Nanobody variants against a MucR family regulator

The target is a MucR family transcriptional regulator from Rhodobacterales.

Target sequence: MSGTGAGDGSGRGLRPRPAVPVETSVTPDYIICLETGRKLVLLRRHLRERLNLTPEEYRRKWGLPPEYPMAAPNYARKRAQIYP

Starting nanobody, numbered sequentially along the chain: DVQLVESGGGSVQAGGSLRLSCAASGKTLSDYAMGWFRQAPGKEREGVAAGAFLIGRTYYADSVKGRFTVSLDNAENTVYLQMNSLKPEDTALYYCAAREPGGSKIFEGLSDYYWGQGTQVTVSS

In silico complex, binder last:
Amino acid sequence: MSGTGAGDGSGRGLRPRPAVPVETSVTPDYIICLETGRKLVLLRRHLRERLNLTPEEYRRKWGLPPEYPMAAPNYARKRAQIYP
Amino acid sequence: DVQLVESGGGSVQAGGSLRLSCAASGKTLSDYAMGWFRQAPGKEREGVAAGAFLIGRTYYADSVKGRFTVSLDNAENTVYLQMNSLKPEDTALYYCAAREPGGSKIFEGLSDYYWGQGTQVTVSS
């Protein structure tokens, strides 16, 4: 675990409210960006192009696990079949 | 519709362990938000443990944290609830439930869930 557990709000205070609850932000067909509320297939691209954020910065900002996807699961699974 | 079948319930002494299983037919469980709920006599149904497997998060009621673990076996299309250090107050009818993601928060919106029939867990002192 990088950085220990210090990102749990210790000393830094309040995290902004996400556009939707984290647990409802991913479906097989889309991800909702917690910053903008946009439904997307390619979250990584949106973060880079609209928000100038890396996936790691985004996950850290929102307290997301490292497994949190950067593309809709169905898209990622289909791509994995093409590029093993 | 998803159909869910629970198994693994039974009687055990306090301090013991049980593993509940929830199998589905026709639908891939990894695409659902999966939860375990329980209902003791005279009490309302309450959320116990849940998996939002698409985002890599699990959720637990405070009363079971550190004792219960929810997991998914994709190959068997089965969700498990491992229950350790069982206490008499864990006695209840346990239900497996699934709902489509993107709706209500975990443990909320109970009308959105597809429910199993329940499996009884009894913990004696």

All structures and binding effects here are computed rather than measured.

The first mutant is Pro101→Leu + Ile106→Trp, in the nanobody's CDR3 loop. Pro101 rests against the target's Thr27, and Ile106 against its Glu23. Relative to the parent sequence, the best design so far, the pair makes the nanobody a poorer predicted binder. No reliable pose emerges. Both swaps add bulk, so crowding at either site is plausible.

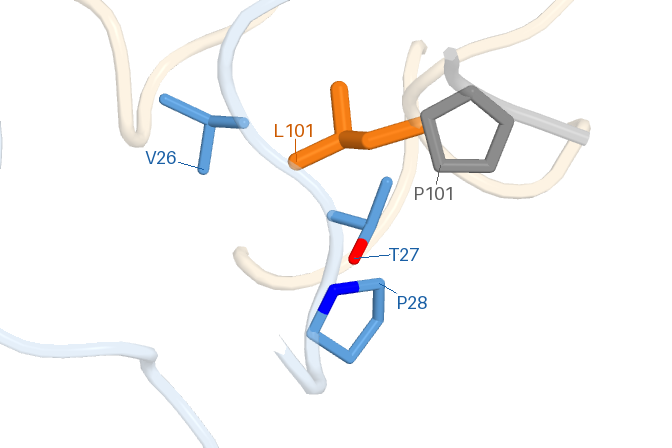
Pro101→Leu near target Val26, Thr27 and Pro28, with the old side chain gray, the new one orange and the target blue. Here and below, any dashes link polar atoms that lie close in one sampled model; the text follows the consensus of the predictions, so the two can differ.

Next comes Leu54→His + Pro101→Val. Leu54, in CDR2, lies across the target's Val26, Thr27, Pro28 and Pro73, while Pro101 meets Thr27. The pair seems to diminish predicted affinity sharply, and the binder's placement becomes uncertain. A polar histidine may suit this largely nonpolar patch poorly, although the valine could also be responsible.

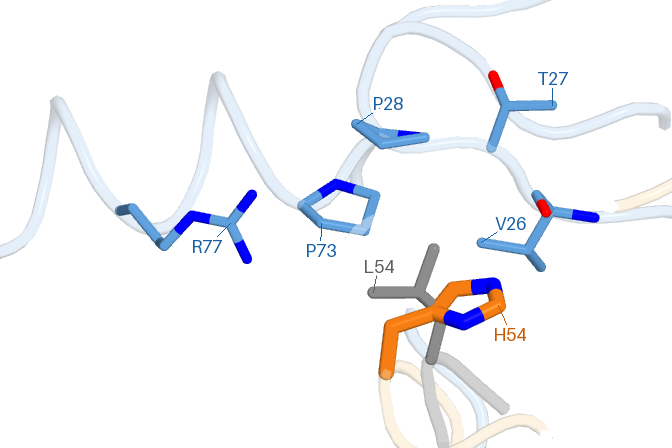
Leu54→His, overlaid on the parent pose, near target Val26, Thr27, Pro28 and Pro73.

Gly103→Asn alters a CDR3 residue that only grazes the target's Thr24. On this prediction, the swap would make binding weaker. There is no dependable pose to inspect, but the loop may need glycine's small size or backbone freedom here.

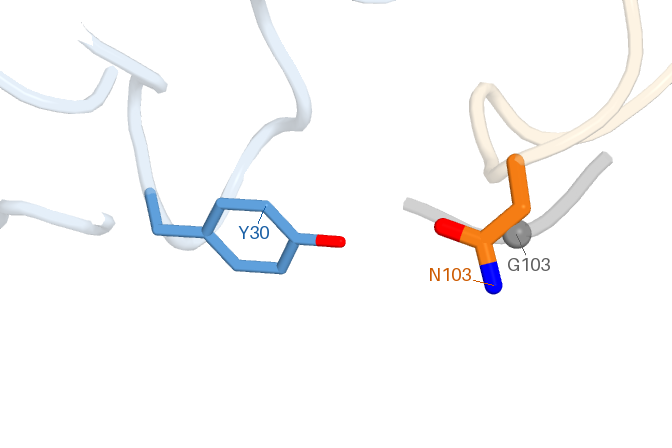
Gly103→Asn near target Tyr30.

Ile55→Arg replaces a CDR2 side chain nestled among the target's Val22, Glu23, Val26 and Tyr68. The variant's predicted grip loosens greatly, and its position on the target is unresolved. Although Glu23 offers an opposite charge, the site is mostly hydrophobic, and burying a long, charged side chain there is probably costly.

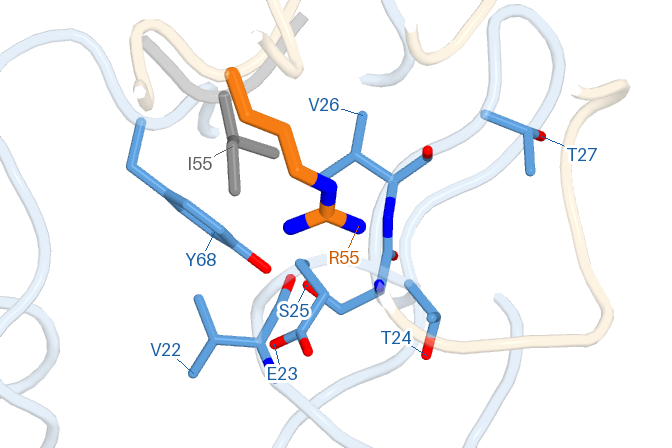
Ile55→Arg, overlaid on the parent pose, among target Val22, Glu23, Val26 and Tyr68.

Tyr59→Trp changes the CDR2 ring that leans on the target's Glu23. Relative to the parent sequence, the mutant is predicted to be a poorer binder. Its pose is doubtful, so we can only suggest that tyrosine's particular size or hydroxyl matters more than being aromatic.

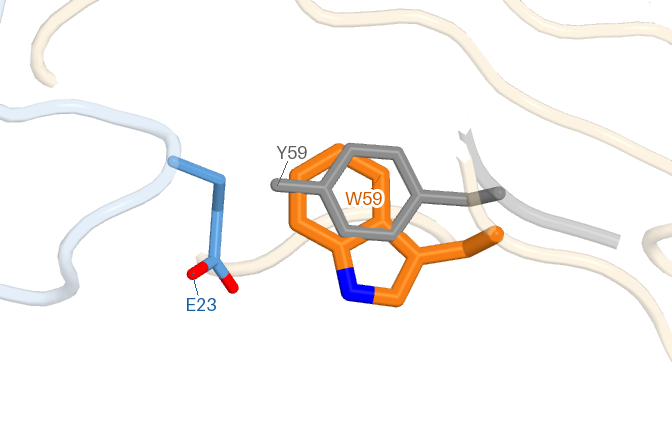
Tyr59→Trp beside target Glu23.

Gly56→Asp adds a side chain where CDR2 brushes the target's Pro65 and Glu67. The swap seems to diminish computed affinity severely. No trustworthy arrangement is found, but repulsion between the new carboxylate and Glu67 is a reasonable explanation.

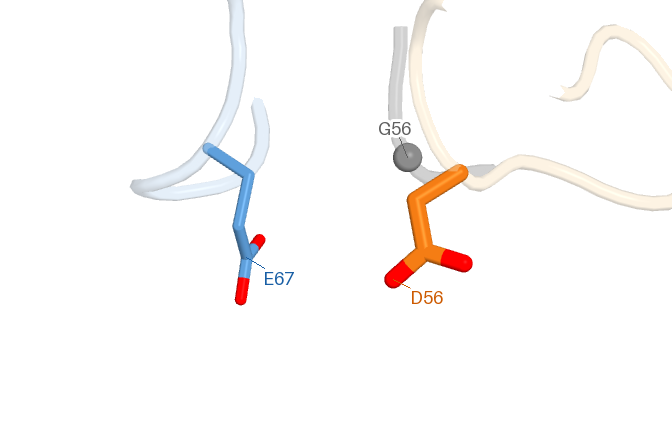
Gly56→Asp beside target Glu67.

Pro101→Gly removes the CDR3 ring that sits against the target's Thr27. On this prediction, the swap would make binding much stronger, and the mutant becomes the parent sequence. Gly101 makes only light contact with target Thr27 and Tyr30, and the pose shifts. The binder's Asp31, Tyr32 and Ala52 gain contacts with target Pro73, Pro28 and Glu23, respectively, while Leu54 leaves Thr27, Pro28 and Pro73. A smaller, more flexible residue probably lets CDR3 settle better, which also fits the losses in the mutants carrying leucine or valine here.

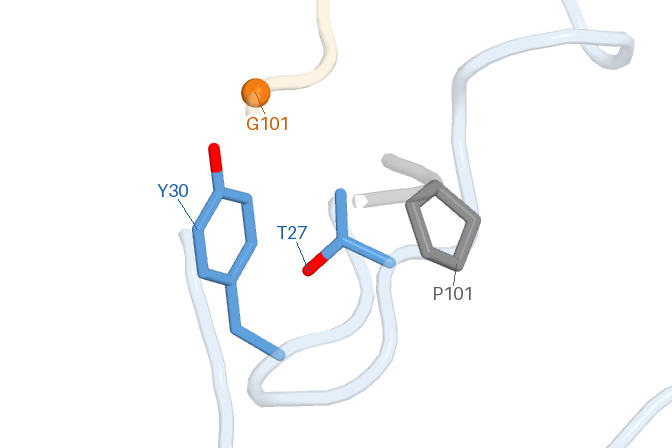
Pro101→Gly near target Thr27 and Tyr30, with the old binder overlaid on the new pose.

Now consider Ala33→Ile + Ser104→Gly. Ala33, in CDR1, scarcely reaches the target's Glu23, and Ser104, in CDR3, hydrogen-bonds through its backbone to Thr24. The variant's modelled grip tightens, and both swaps are carried forward. Ile33 now presses against Thr24, and Gly104 keeps the hydrogen bond, which needs no side chain. The pose shifts again: Leu54 regains its three lost contacts, while those just acquired by Asp31, Tyr32 and Ala52 disappear. Added packing or a freer loop could explain the gain, and we cannot separate the two.

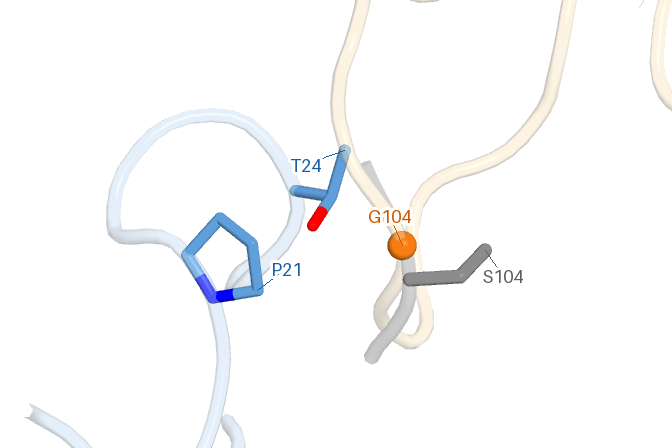
Ser104→Gly near target Pro21 and Thr24.

In the current parent, Tyr59 contacts the target's Gly3 and Glu23, and Gly103 forms a backbone-to-backbone hydrogen bond with Thr24. Relative to this sequence, Tyr59→Ala + Gly103→Pro makes the nanobody a far poorer predicted binder. Ala59 has no lasting contact, and Pro103 merely skims Val20 and Thr24. New interactions appear, from Ala52 and an Arg57 salt bridge to Glu23 and from the Gly102 backbone to Thr24, but do not compensate. Proline restricts the backbone and lacks an amide hydrogen, so it may disrupt the loop, while the missing tyrosine ring may also count.

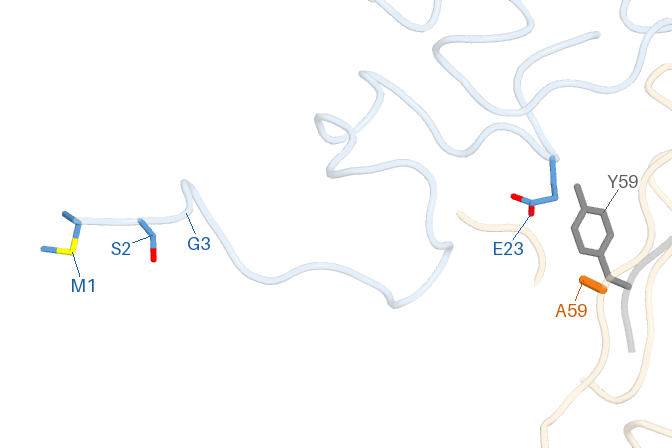
Tyr59→Ala near target Gly3 and Glu23.

Tyr59→Asn + Phe107→Arg changes that same tyrosine and a CDR3 residue with no persistent target contact. The pair seems to diminish predicted affinity. Asn59 hardly reaches target Glu23, and Arg107 finds no partner. Ala52 and Arg57 gain contacts with Glu23, including a salt bridge from Arg57, which leaves Pro65. Losing the ring is a likely cost, though an indirect effect from position 107 remains possible.

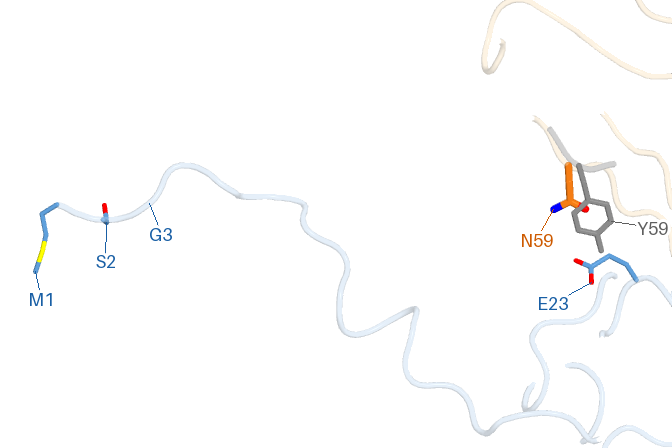
Tyr59→Asn near target Gly3 and Glu23.

Asp31→Ser + Ile55→Val trims two side chains. Asp31, in CDR1, touches the target's Pro28 and forms a salt bridge with Arg77, while Ile55 occupies the site around Val22 and Val26. On this prediction, the pair would make binding much weaker. Ser31 loses the bridge and nearly all contact with Pro28. Val55 keeps all of isoleucine's partners, and Ala52 gains Glu23. The lost charge pair is the clearest suspect, although valine may also fill its site less well.

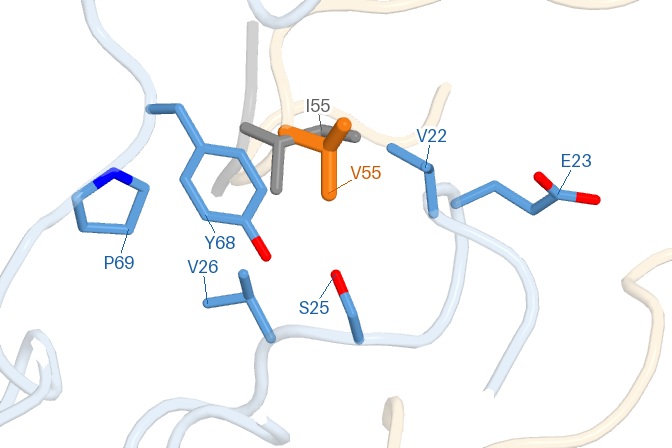
Ile55→Val among target Val22, Glu23, Val26 and Tyr68.

Asp31→Met + Ile106→Val again changes the partner of target Pro28 and Arg77, together with the isoleucine against Glu23. The variant's predicted grip loosens markedly. Met31 still meets Pro28 and Val106 still meets Glu23, while the Gly103 backbone gains a hydrogen bond to Thr24 and Lys105 gains contact with Pro21. The salt bridge, however, is gone. Two mutants now lose it and fare badly, suggesting that the charge matters, though neither tests it alone.

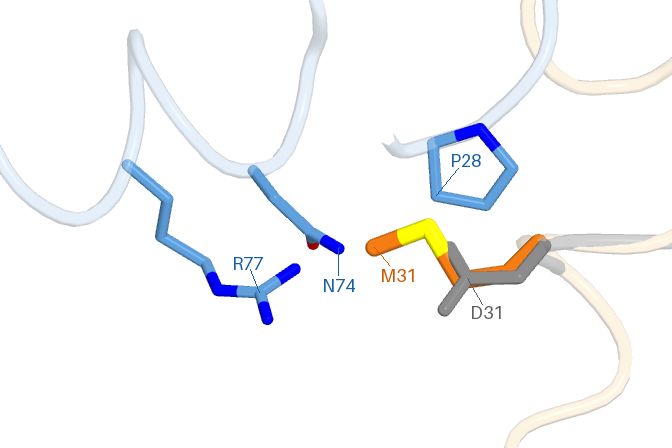
Asp31→Met near target Pro28 and Arg77.

Tyr59→Val + Gly102→Leu replaces the ring against the target's Gly3 and Glu23, and a CDR3 glycine whose backbone hydrogen-bonds to that of Thr24. Relative to the parent sequence, the mutant is expected to be a much poorer binder. It has no credible pose. Backbone pairing requires close approach, which leucine could obstruct, but the tyrosine's loss may contribute too.

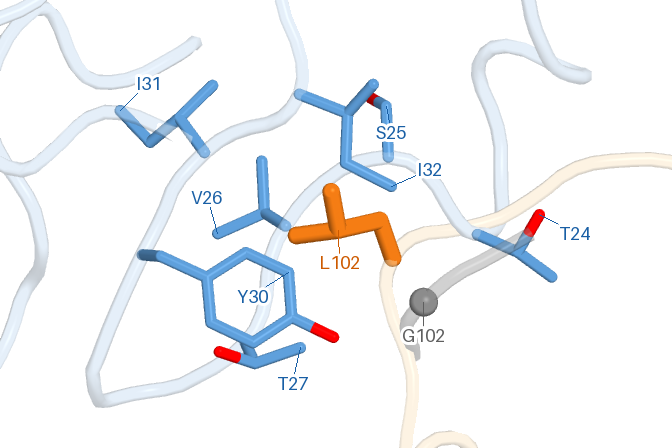
Gly102→Leu, overlaid on the parent pose, near target Thr24, Thr27, Tyr30 and Ile32.

Ala52→Tyr enlarges a CDR2 residue in marginal contact with the target's Glu23. The swap seems to diminish modelled affinity greatly, and the docking becomes unreliable. There is probably no room for a ring: a light contact need not mean an empty space.

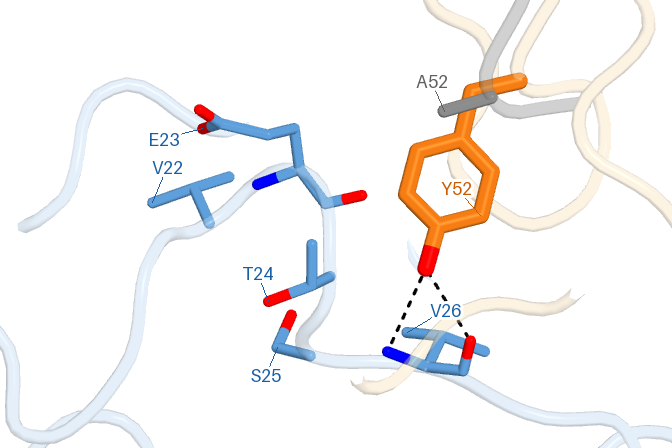
Ala52→Tyr near target residues Val22 through Val26.

Ile33→Arg + Gly102→Ala changes two neighbours of the target's Thr24, one touching it by side chain and one by backbone hydrogen bond. On this prediction, the pair would make binding far weaker. The complex cannot be modelled with confidence. Arginine may fit poorly where isoleucine sat, or even a methyl group at position 102 may be too much.

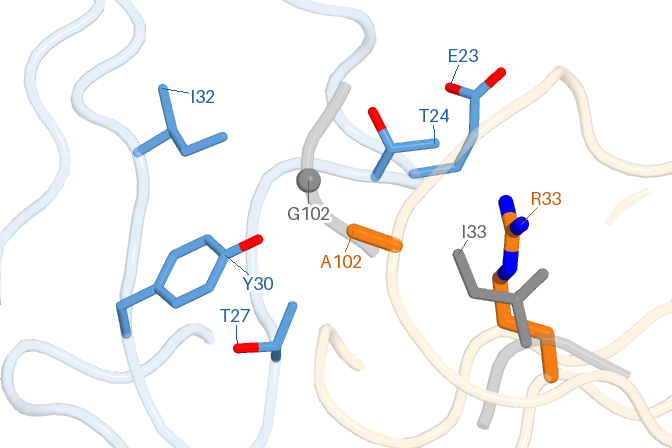
Ile33→Arg + Gly102→Ala near target Glu23, Thr24 and Thr27.

Ser30→Arg + Gly56→His alters a CDR1 and a CDR2 position, neither of which holds a steady target contact in the parent. The variant's predicted grip tightens, and it becomes the parent sequence. His56 lies against the target's Glu67, while Arg30 sits near the like-charged Arg77. The histidine is the more plausible source of the gain, although it is not tested alone. Unlike aspartate, it offers Glu67 a ring without a negative charge.

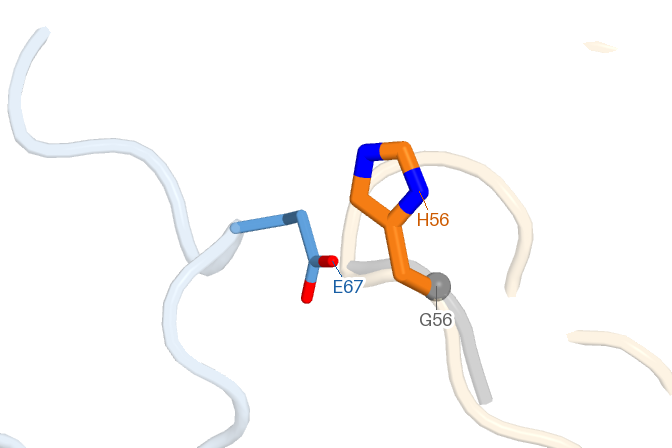
Gly56→His beside target Glu67.

Arg30→Glu reverses the charge next to the target's Arg77. Relative to the parent sequence, the mutant is predicted to be a roughly equivalent binder, and Arg30 stays. Glu30 does form a salt bridge with Arg77, so the contacts do not explain the lack of gain. Perhaps water screens charges at this position.

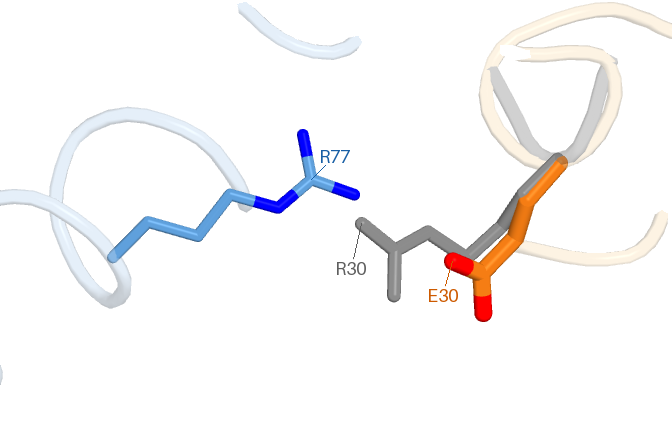
Arg30→Glu beside target Arg77.

Arg30→Tyr + Gly101→Gln replaces the arginine near target Arg77 and the glycine that lightly touches target Thr24, Val26, Thr27 and Tyr30. The pair seems to diminish predicted affinity steeply, leaving no convincing pose. Binder position 30 accepts either charge, whereas every mutant introducing a larger side chain at 101 loses ground. Glutamine is therefore the likelier cause, though tyrosine is not ruled out.

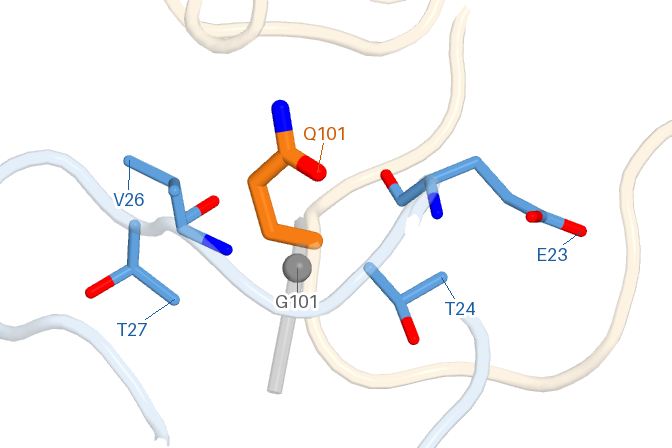
Gly101→Gln near target Thr24, Val26 and Thr27.

The best design overall carries Ser30→Arg + Ala33→Ile + Gly56→His + Pro101→Gly + Ser104→Gly. It has a confidently modelled interface and is predicted to bind far better than the starting nanobody.

Final sequence: DVQLVESGGGSVQAGGSLRLSCAASGKTLRDYIMGWFRQAPGKEREGVAAGAFLIHRTYYADSVKGRFTVSLDNAENTVYLQMNSLKPEDTALYYCAAREGGGGKIFEGLSDYYWGQGTQVTVSS

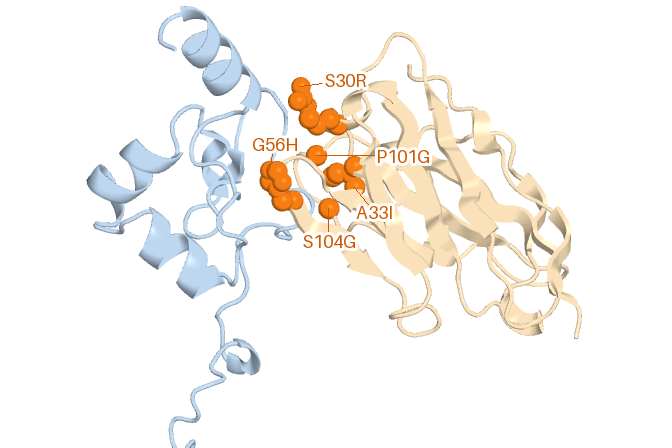
The final complex, with the target pale blue, the binder pale orange and side chains that differ from the start as orange spheres.

The predictions favor a binder that fits closely around the target's loop from Val22 to Pro28. In CDR3, that means glycines at 101 through 104, with the backbone of 102, 103 and 104 hydrogen-bonding to target Thr24 and the binder's Ile33 packed alongside. In CDR2, they favor hydrophobic side chains: Leu54 over target Val26, Thr27, Pro28 and Pro73, and Ile55 among Val22, Glu23, Val26 and Tyr68. The binder's Tyr59 and Ile106 cover target Glu23.

Around this core, the favored design pairs an acidic Asp31 with target Arg77, sets His56 against Glu67, and keeps Arg57 touching Pro65 and hydrogen-bonded to the Gly63 backbone. Charge at binder position 30 appears to matter little. The predictions argue against bulk at 52 or 101 through 103, arginine at 55, aspartate at 56, and replacing Asp31 or Tyr59, with the caution that several of these lessons rest on paired swaps.